# Fitting a nanobody to the helices of a DUF1330 protein

How does a binder cover a greasy patch while satisfying the charges around it? That is the problem posed by our target, a DUF1330 domain-containing protein from Bacteroidota, whose helices display aromatic and aliphatic side chains among glutamates and lysines.

Here is the target: MQLIQILLPLYNNQKEPFAQTVFNEIQQELTEKFGGITSFSRAPATGLWKENEEKTVKDEIIIYEVMAETLDRNWWQHYKAILEKTFRQEEILIRAWEIQVL

And here is the starting nanobody: DVQLVESGGGLVQPGGSLRLSCAASGFTSSLKDMGWFRQAPGKEREFIGAIYLGLGVEYYAISERGRFTISRDNSKNTLYLQMNSLRPEDTAVYYCAASRRILIDPDPRNSDVYWGQGTLVTVSS

A model of the two together, with the target as the first chain:
Amino acid sequence: MQLIQILLPLYNNQKEPFAQTVFNEIQQELTEKFGGITSFSRAPATGLWKENEEKTVKDEIIIYEVMAETLDRNWWQHYKAILEKTFRQEEILIRAWEIQVL
Amino acid sequence: DVQLVESGGGLVQPGGSLRLSCAASGFTSSLKDMGWFRQAPGKEREFIGAIYLGLGVEYYAISERGRFTISRDNSKNTLYLQMNSLRPEDTAVYYCAASRRILIDPDPRNSDVYWGQGTLVTVSS
């Protein structure tokens, strides 16, 4: 099993919120493809673990998690590009690691 | 069921421009991606780019360097490919494609993907 984690900004560079319909579409897509989604809203999850000028990622983000049997890198590369365009980010952080589900 | 009809192909000189159109009809509400591929003689189909319909966001093949632009007219269910600064190596059959899933799989056996018949673009002096 793979756990995939997606970190998304809640606000643009002008401190304006992205539309809720954007997050609704992402939640719907991930739920349909992976059968479920876990959502971690906001600030406390982003704290101090990144000191490498990652303040945008650290401040006011939402985290989505999905599980998949395998990591489809081609699909994720395409979806990452969609997300980067949607949020006007040069890079959206998506990370994955192997897990066991009991 | 979805039908895709391409138009706008033809002969163009190097450095010229051409705009392709793809009209979609049928049960288009089930579609998630629409995009463009091309196939030069003796080559595999090559992804150019697509629009994710849920968010209206275009994305392109990593090899694409900004000469081609994809857009859509939602009121007409029409996808466009604007091609600029055309070169002889752009000569190919251009295909419109649509998918019920993100990522248009070029495997012809994939039942989630719909293809047009293609339109020929020839770039020749």
């Amino acid at each position: 099993m793979q756990l995939i984690q997606i970190l998304l900004p809640l606000y643009n560079n002008q401190k304006e919120p992205f539309a809720q319909t954007v997050f609704n579409e992402i939640q719907q897509e991930l739920t349909e493809k992976f059968g479920g989604i876990t959502s971690f809203s906001r600030a406390p999850a982003t704290g101090l673990w990144k000191e490498n000028e990652e303040k945008t990622v650290k401040d006011e983000i939402i985290i989505y998690e999905v599980m998949a049997e395998t990591l489809d890198r081609n699909w994720w590369q395409h979806y990452k590009a969609i997300l980067e365009k949607t949020f006007r980010q040069e890079e959206i952080l998506i990370r994955a690691w192997e897990i066991q589900v009991l | 069921d979805v039908q895709l009809v391409e138009s706008g192909g033809g002969l163009v000189q190097p450095g010229g421009s051409l705009r392709l159109s793809c009209a979609a009809s049928g049960f288009t509400s089930s579609l998630k991606d629409m995009g463009w591929f091309r196939q030069a003689p003796g080559k595999e189909r090559e992804f150019i780019g697509a629009i994710y319909l849920g968010l209206g966001v275009e994305y392109y093949a990593i090899s694409e360097r900004g000469r081609f632009t994809i857009s859509r007219d939602n009121s007409k269910n029409t996808l466009y490919l604007q091609m600029n600064s055309l070169r002889p190596e752009d000569t190919a059959v251009y295909y419109c494609a649509a998918s019920r899933r993100i990522l248009i799989d070029p495997d012809p056996r994939n039942s989630d993907v719909y293809w047009g018949q293609g339109t020929l673009v020839t770039v020749s002096s």

Every structure and binding outcome here comes from computation, with nothing measured. Numbering runs sequentially along each chain, without an antibody scheme. Each step makes replacements in the best binder so far, our baseline, and the residues they touch belong to the target.

## Isoleucine 102 to arginine, leucine 103 to asparagine

We begin in CDR3, where Ile102 rests against the target's Glu29, Trp75, Tyr79 and Ile82, and Leu103 against Asn74 and His78. In silico, the variant's affinity declines sharply. No reliable complex emerges, plausibly because two polar side chains suit this largely hydrophobic patch poorly.

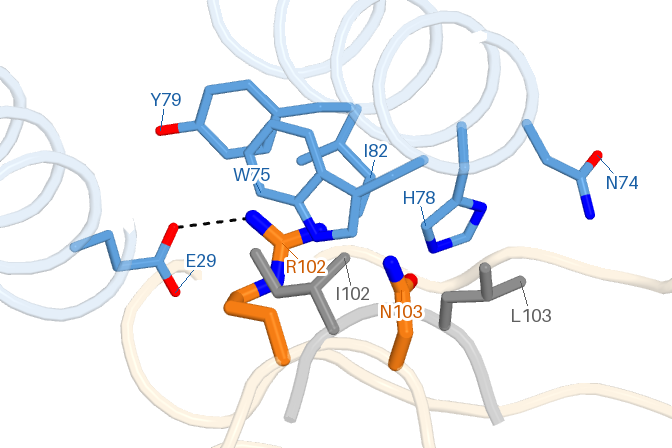
Isoleucine 102 to arginine and leucine 103 to asparagine, old side chains gray and new orange, with target residues including Trp75, His78 and Tyr79 in blue. Only one of the repeated predictions is pictured each time, with dashes for its possible hydrogen bonds; the text counts only contacts that most of the models share.

## Tyrosine 59 to alanine, leucine 103 to phenylalanine

Tyr59, in CDR2, covers Ile82 and shares His78 with Leu103. Introduced together, these replacements severely compromise predicted affinity. The binder's placement becomes uncertain. Losing the tyrosine ring may be costly, but we cannot separate the two effects.

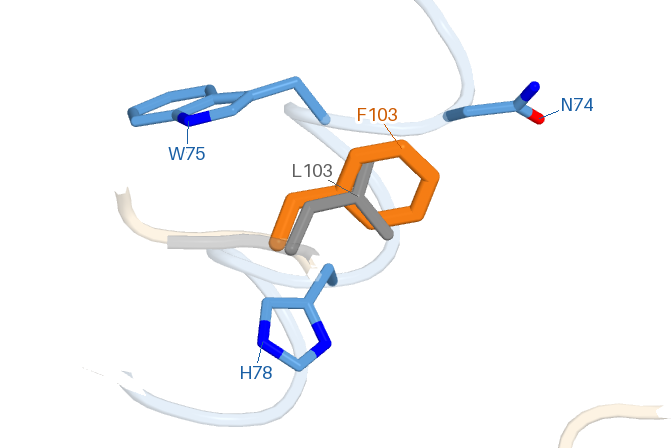
Leucine 103 to phenylalanine, with target Asn74, Trp75 and His78.

## Leucine 55 to isoleucine, valine 57 to leucine

In CDR2, Leu55 touches Val22, Glu25 and Thr86, while Val57 touches Ile82, Lys85 and Thr86. This form is predicted to grip far less tightly, and finds no convincing fit. Both side chains remain hydrophobic, so shape probably matters here.

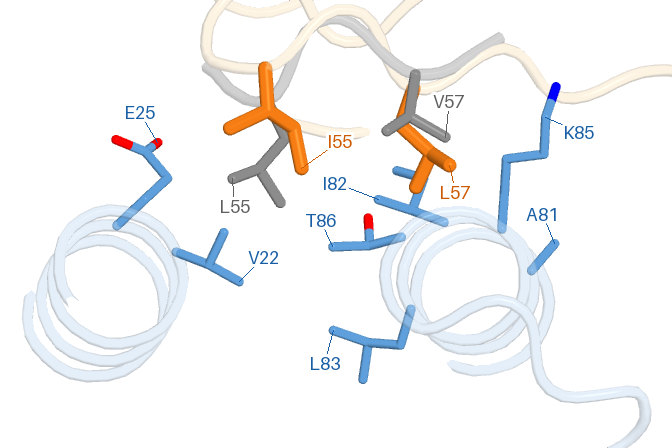
Leucine 55 to isoleucine and valine 57 to leucine, laid onto the baseline pose, with target Val22, Ile82 and Thr86.

## Glycine 54 to alanine, isoleucine 102 to aspartate

Gly54, in CDR2, grazes Glu25, and Ile102 lies against the aromatic patch. With these replacements, the modelled binder may well bind less avidly. Its position is unresolved, though a carboxylate seems ill suited to a greasy surface beside Glu29.

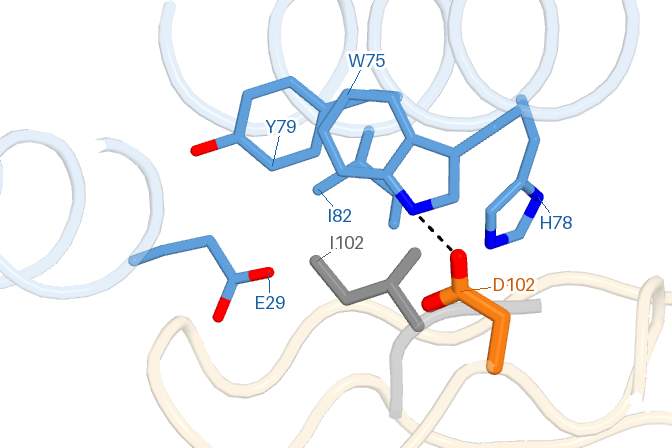
Isoleucine 102 to aspartate, with target Glu29, Trp75 and Tyr79.

## Leucine 55 to methionine, isoleucine 102 to histidine

Here we alter both the leucine beside Val22 and the isoleucine beside Trp75 and Tyr79. The computed grip is much worse. There is no trustworthy geometry to inspect, but a flexible thioether and a polar ring may pack less snugly than branched hydrocarbons.

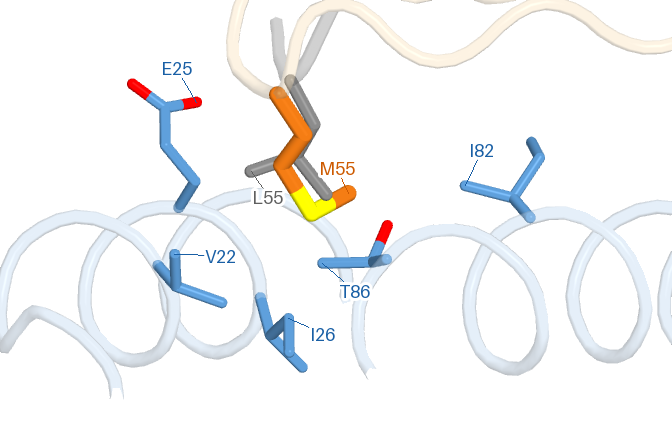
Leucine 55 to methionine, with target Val22, Glu25 and Thr86.

## Valine 57 to tyrosine, leucine 103 to valine

This step enlarges the side chain against Ile82 and Lys85 and shortens the one against Asn74 and His78. In silico, affinity declines. Crowding at position 57 is conceivable, but no dependable structure confirms it. Our baseline remains the starting design.

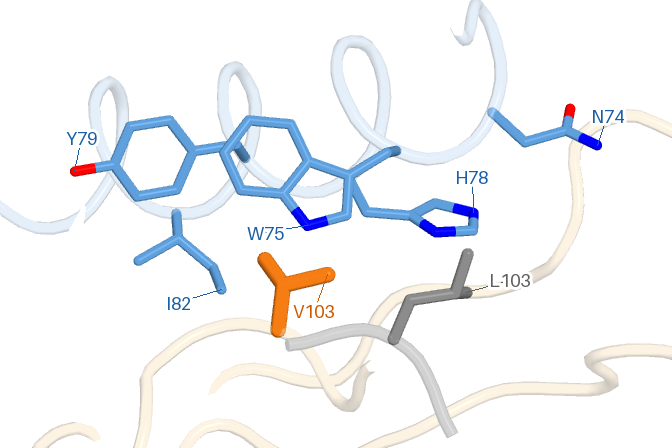
Leucine 103 to valine, with target Asn74, Trp75 and His78.

## Proline 106 to serine, asparagine 110 to serine

Neither of these CDR3 residues keeps a steady contact with the target. Together, the replacements improve predicted affinity, and we carry both forward.

The serines make no lasting contact either, so the effect is presumably indirect, perhaps through loop shape. The binder's Lys32 gains a salt bridge to Glu25, its Glu58 settles against Lys85, and its Ile62 meets Gln77. Meanwhile, Lys32 loses its packing against Glu29, and Leu103 leaves His78.

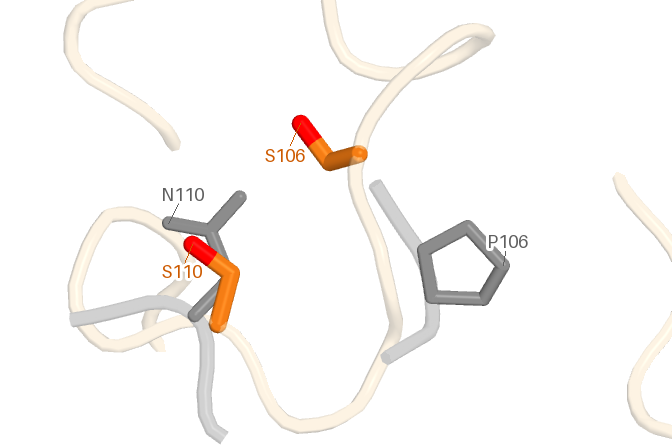
Proline 106 to serine and asparagine 110 to serine, with the old binder laid onto the new pose.

## Glycine 54 to asparagine

Gly54, which only brushes Glu25, now changes alone. This form is expected to grip about as tightly as the baseline, so glycine stays. Asn54 leans on Glu25 and hydrogen bonds to it, but the binder's Lys32 loses its bridge to that glutamate, and Glu58 its packing against Lys85. The gains and losses may cancel.

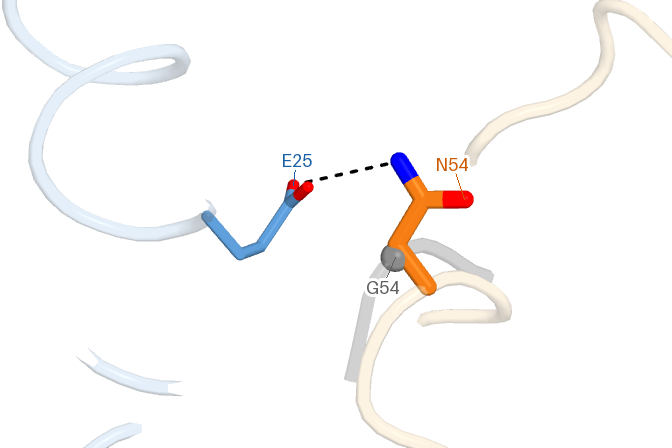
Glycine 54 to asparagine, with target Glu25.

## Tyrosine 52 to arginine

Tyr52, in CDR2, hydrogen bonds to Glu25 and Glu29 and lies against Ile82. With arginine, the binder is predicted to bind less avidly.

Arg52 forms a salt bridge with Glu29 and still touches Ile82, while the binder's Ile104 reaches Trp75. However, Glu25 loses its links to positions 52 and 32, Leu55 leaves Thr86, and Tyr59 leaves His78. Complementary charge apparently cannot replace the tyrosine's fit.

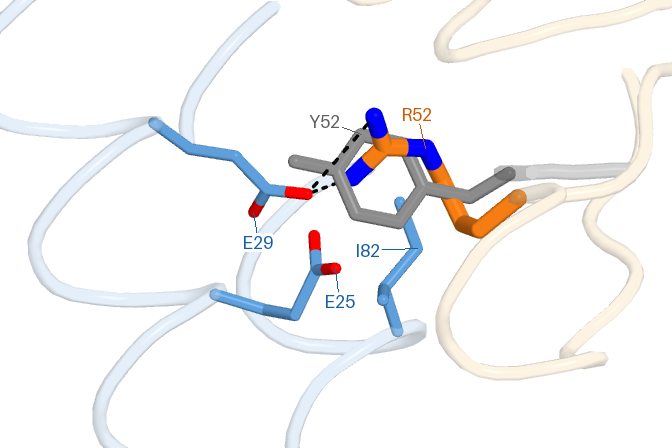
Tyrosine 52 to arginine, with target Glu25, Glu29 and Ile82.

## Aspartate 105 to asparagine

Asp105, in CDR3, pairs with Lys33 and touches Trp75, but sits near the like charge of Asp72. With asparagine, the modelled binder grips worse. The Trp75 contact survives while both charge interactions vanish, suggesting that the attraction outweighs the repulsion.

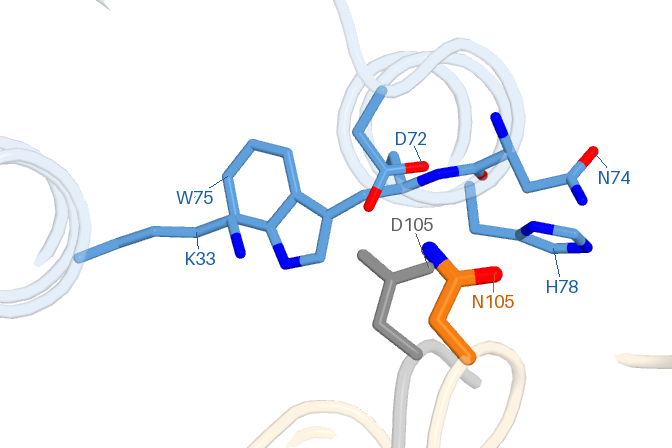
Aspartate 105 to asparagine, with target Lys33, Asp72 and Trp75.

## Proline 108 to arginine

Pro108, also in CDR3, has no regular partner on the target. In silico, affinity improves, and Arg108 joins the baseline. The arginine finds no steady partner itself, but the binder's Ile104 now meets Trp75, and its Asp107 forms a salt bridge with Lys33. Removing the proline may let the loop settle differently.

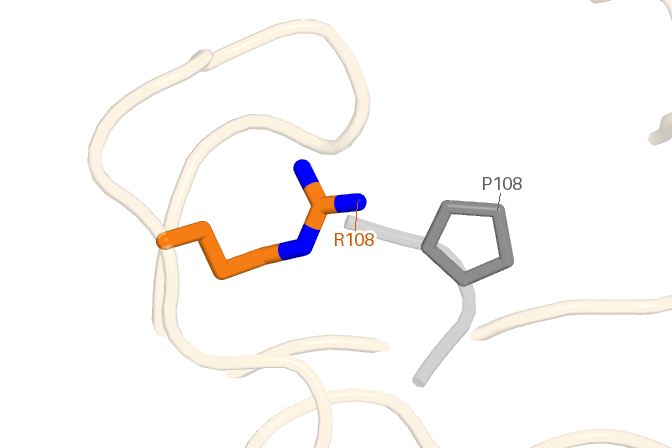
Proline 108 to arginine, with the old binder laid onto the new pose.

## Tyrosine 52 to isoleucine

We return to Tyr52, which engages Glu25, Glu29 and Ile82. Introduced here, isoleucine badly compromises computed affinity. It keeps only Ile82, while the binder's Tyr59 loses His78 and its Asp107 loses Lys33. The likely trouble is that a hydrocarbon offers the glutamates no hydrogen bonds.

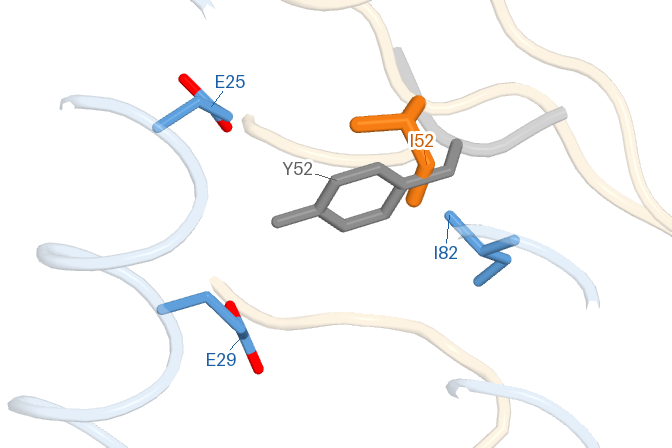
Tyrosine 52 to isoleucine, with target Glu25, Glu29 and Ile82.

## Valine 57 to tryptophan, aspartate 105 to tryptophan

Val57 sits against Ile82 and Lys85, and Asp105 pairs with Lys33 beside Trp75. This form is predicted to grip far less tightly. No clear binding arrangement appears, and added bulk, lost charge or both could be responsible.

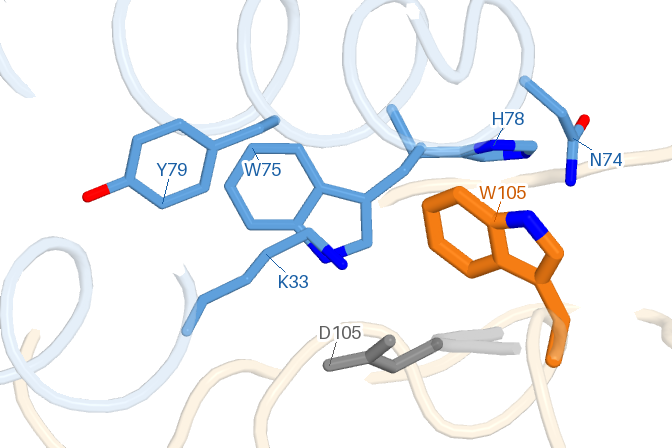
Aspartate 105 to tryptophan, laid onto the baseline pose, with target Lys33, Asn74 and Trp75.

## Leucine 103 to phenylalanine, isoleucine 104 to glycine

In this baseline, Leu103 has no stable contact, while its CDR3 neighbour Ile104 touches Trp75 and His78. With these replacements, the binder is expected to bind far more avidly, and we keep both.

Phe103 makes a backbone hydrogen bond to His78, and Gly104 skims Asp72, Asn74, Trp75 and His78. In CDR1, Lys32 trades its bridge to Glu25 for bridges to the target's Glu29 and Glu32. Glycine may let the backbone approach differently, though neither replacement earns the credit alone. Recall that Phe103 fares poorly alongside Ala59, so context seems important.

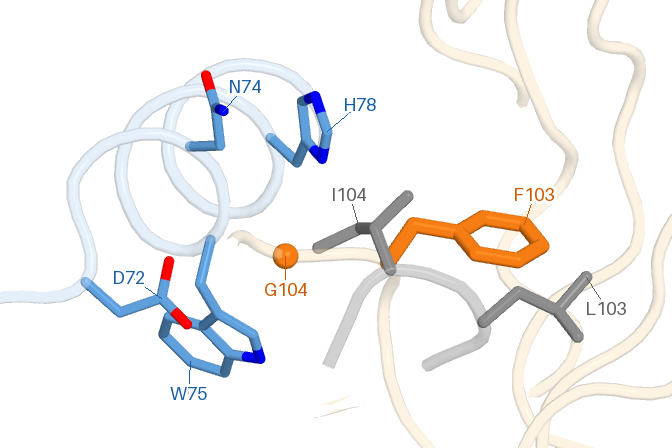
Leucine 103 to phenylalanine and isoleucine 104 to glycine, with target Asp72, Asn74, Trp75 and His78.

## Leucine 55 to tyrosine, glycine 104 to lysine

Leu55 now touches Glu25 and Thr86, and Gly104 lies lightly by Trp75 and His78. With both enlarged, the computed grip is much worse. The complex is poorly defined, perhaps because one or both side chains lack room.

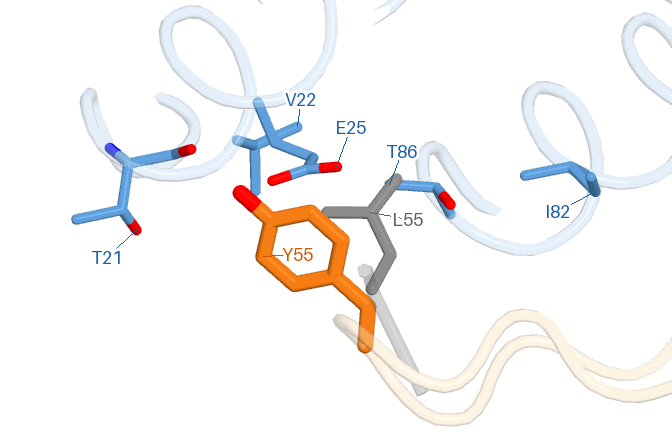
Leucine 55 to tyrosine, laid onto the baseline pose, with target Val22, Glu25 and Thr86.

## Tyrosine 52 to valine

Tyr52 still bonds to Glu25 and Glu29 while covering Ile82. In silico, the valine variant's affinity falls steeply. Val52 retains only Ile82. The target's Thr86 passes from Leu55 to Val57, and the binder's Glu58 gains packing against Lys85, but this apparently cannot offset the missing ring and hydroxyl.

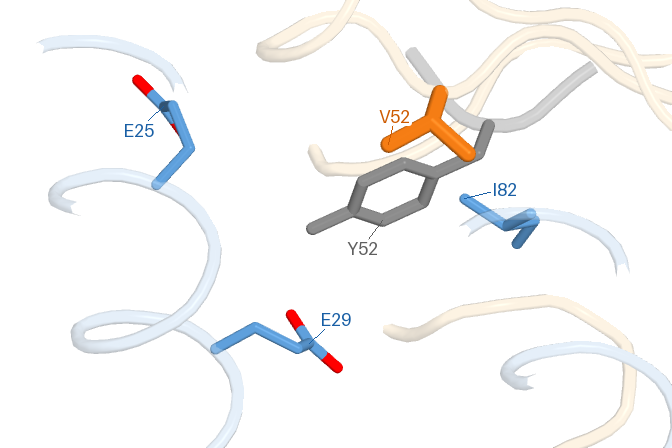
Tyrosine 52 to valine, with target Glu25, Glu29 and Ile82.

## What this target asks of a binder

The best design carries Phe103, Gly104, Ser106, Arg108 and Ser110. It is predicted to bind far better than the start, with a confidently modelled interface.

Its sequence is: DVQLVESGGGLVQPGGSLRLSCAASGFTSSLKDMGWFRQAPGKEREFIGAIYLGLGVEYYAISERGRFTISRDNSKNTLYLQMNSLRPEDTAVYYCAASRRIFGDSDRRSSDVYWGQGTLVTVSS

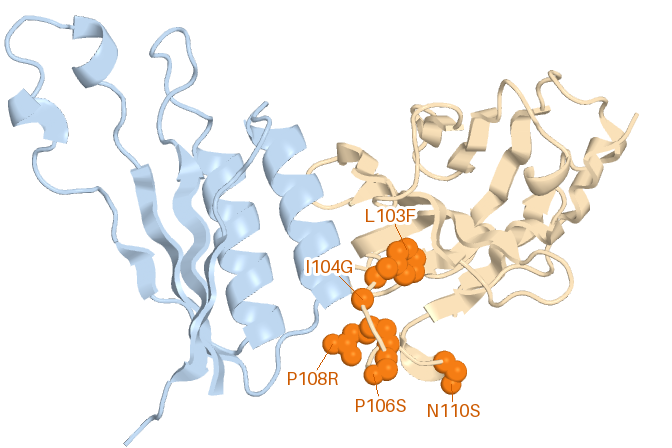
The final complex, with the target pale blue, the binder pale orange and side chains that differ from the start as orange spheres.

The predictions favor a hydrophobic centre around the target's Ile82, built from the binder's branched Val57 and Ile102 and aromatic Tyr59, with Leu55 alongside. At position 52 they favor tyrosine, which combines that packing with hydrogen bonds to Glu25 and Glu29.

Around this centre, they favor complementary charges: the binder's Lys32 against Glu29 and Glu32, Glu58 against Lys85, and Asp107 against Lys33. Aspartate is also preferred at 105, where it ends up hydrogen bonding along the target's Asp72 to Asn74. Elsewhere in CDR3, they favor Phe103 paired with Gly104, bringing the backbone to His78, and polar residues in place of the prolines at 106 and 108.

They argue against replacing Tyr52 or neutralizing Asp105. More tentatively, since the evidence comes from paired replacements, they discourage polar side chains at 102, removing the ring at 59, and larger or reshaped side chains at 55 and 57.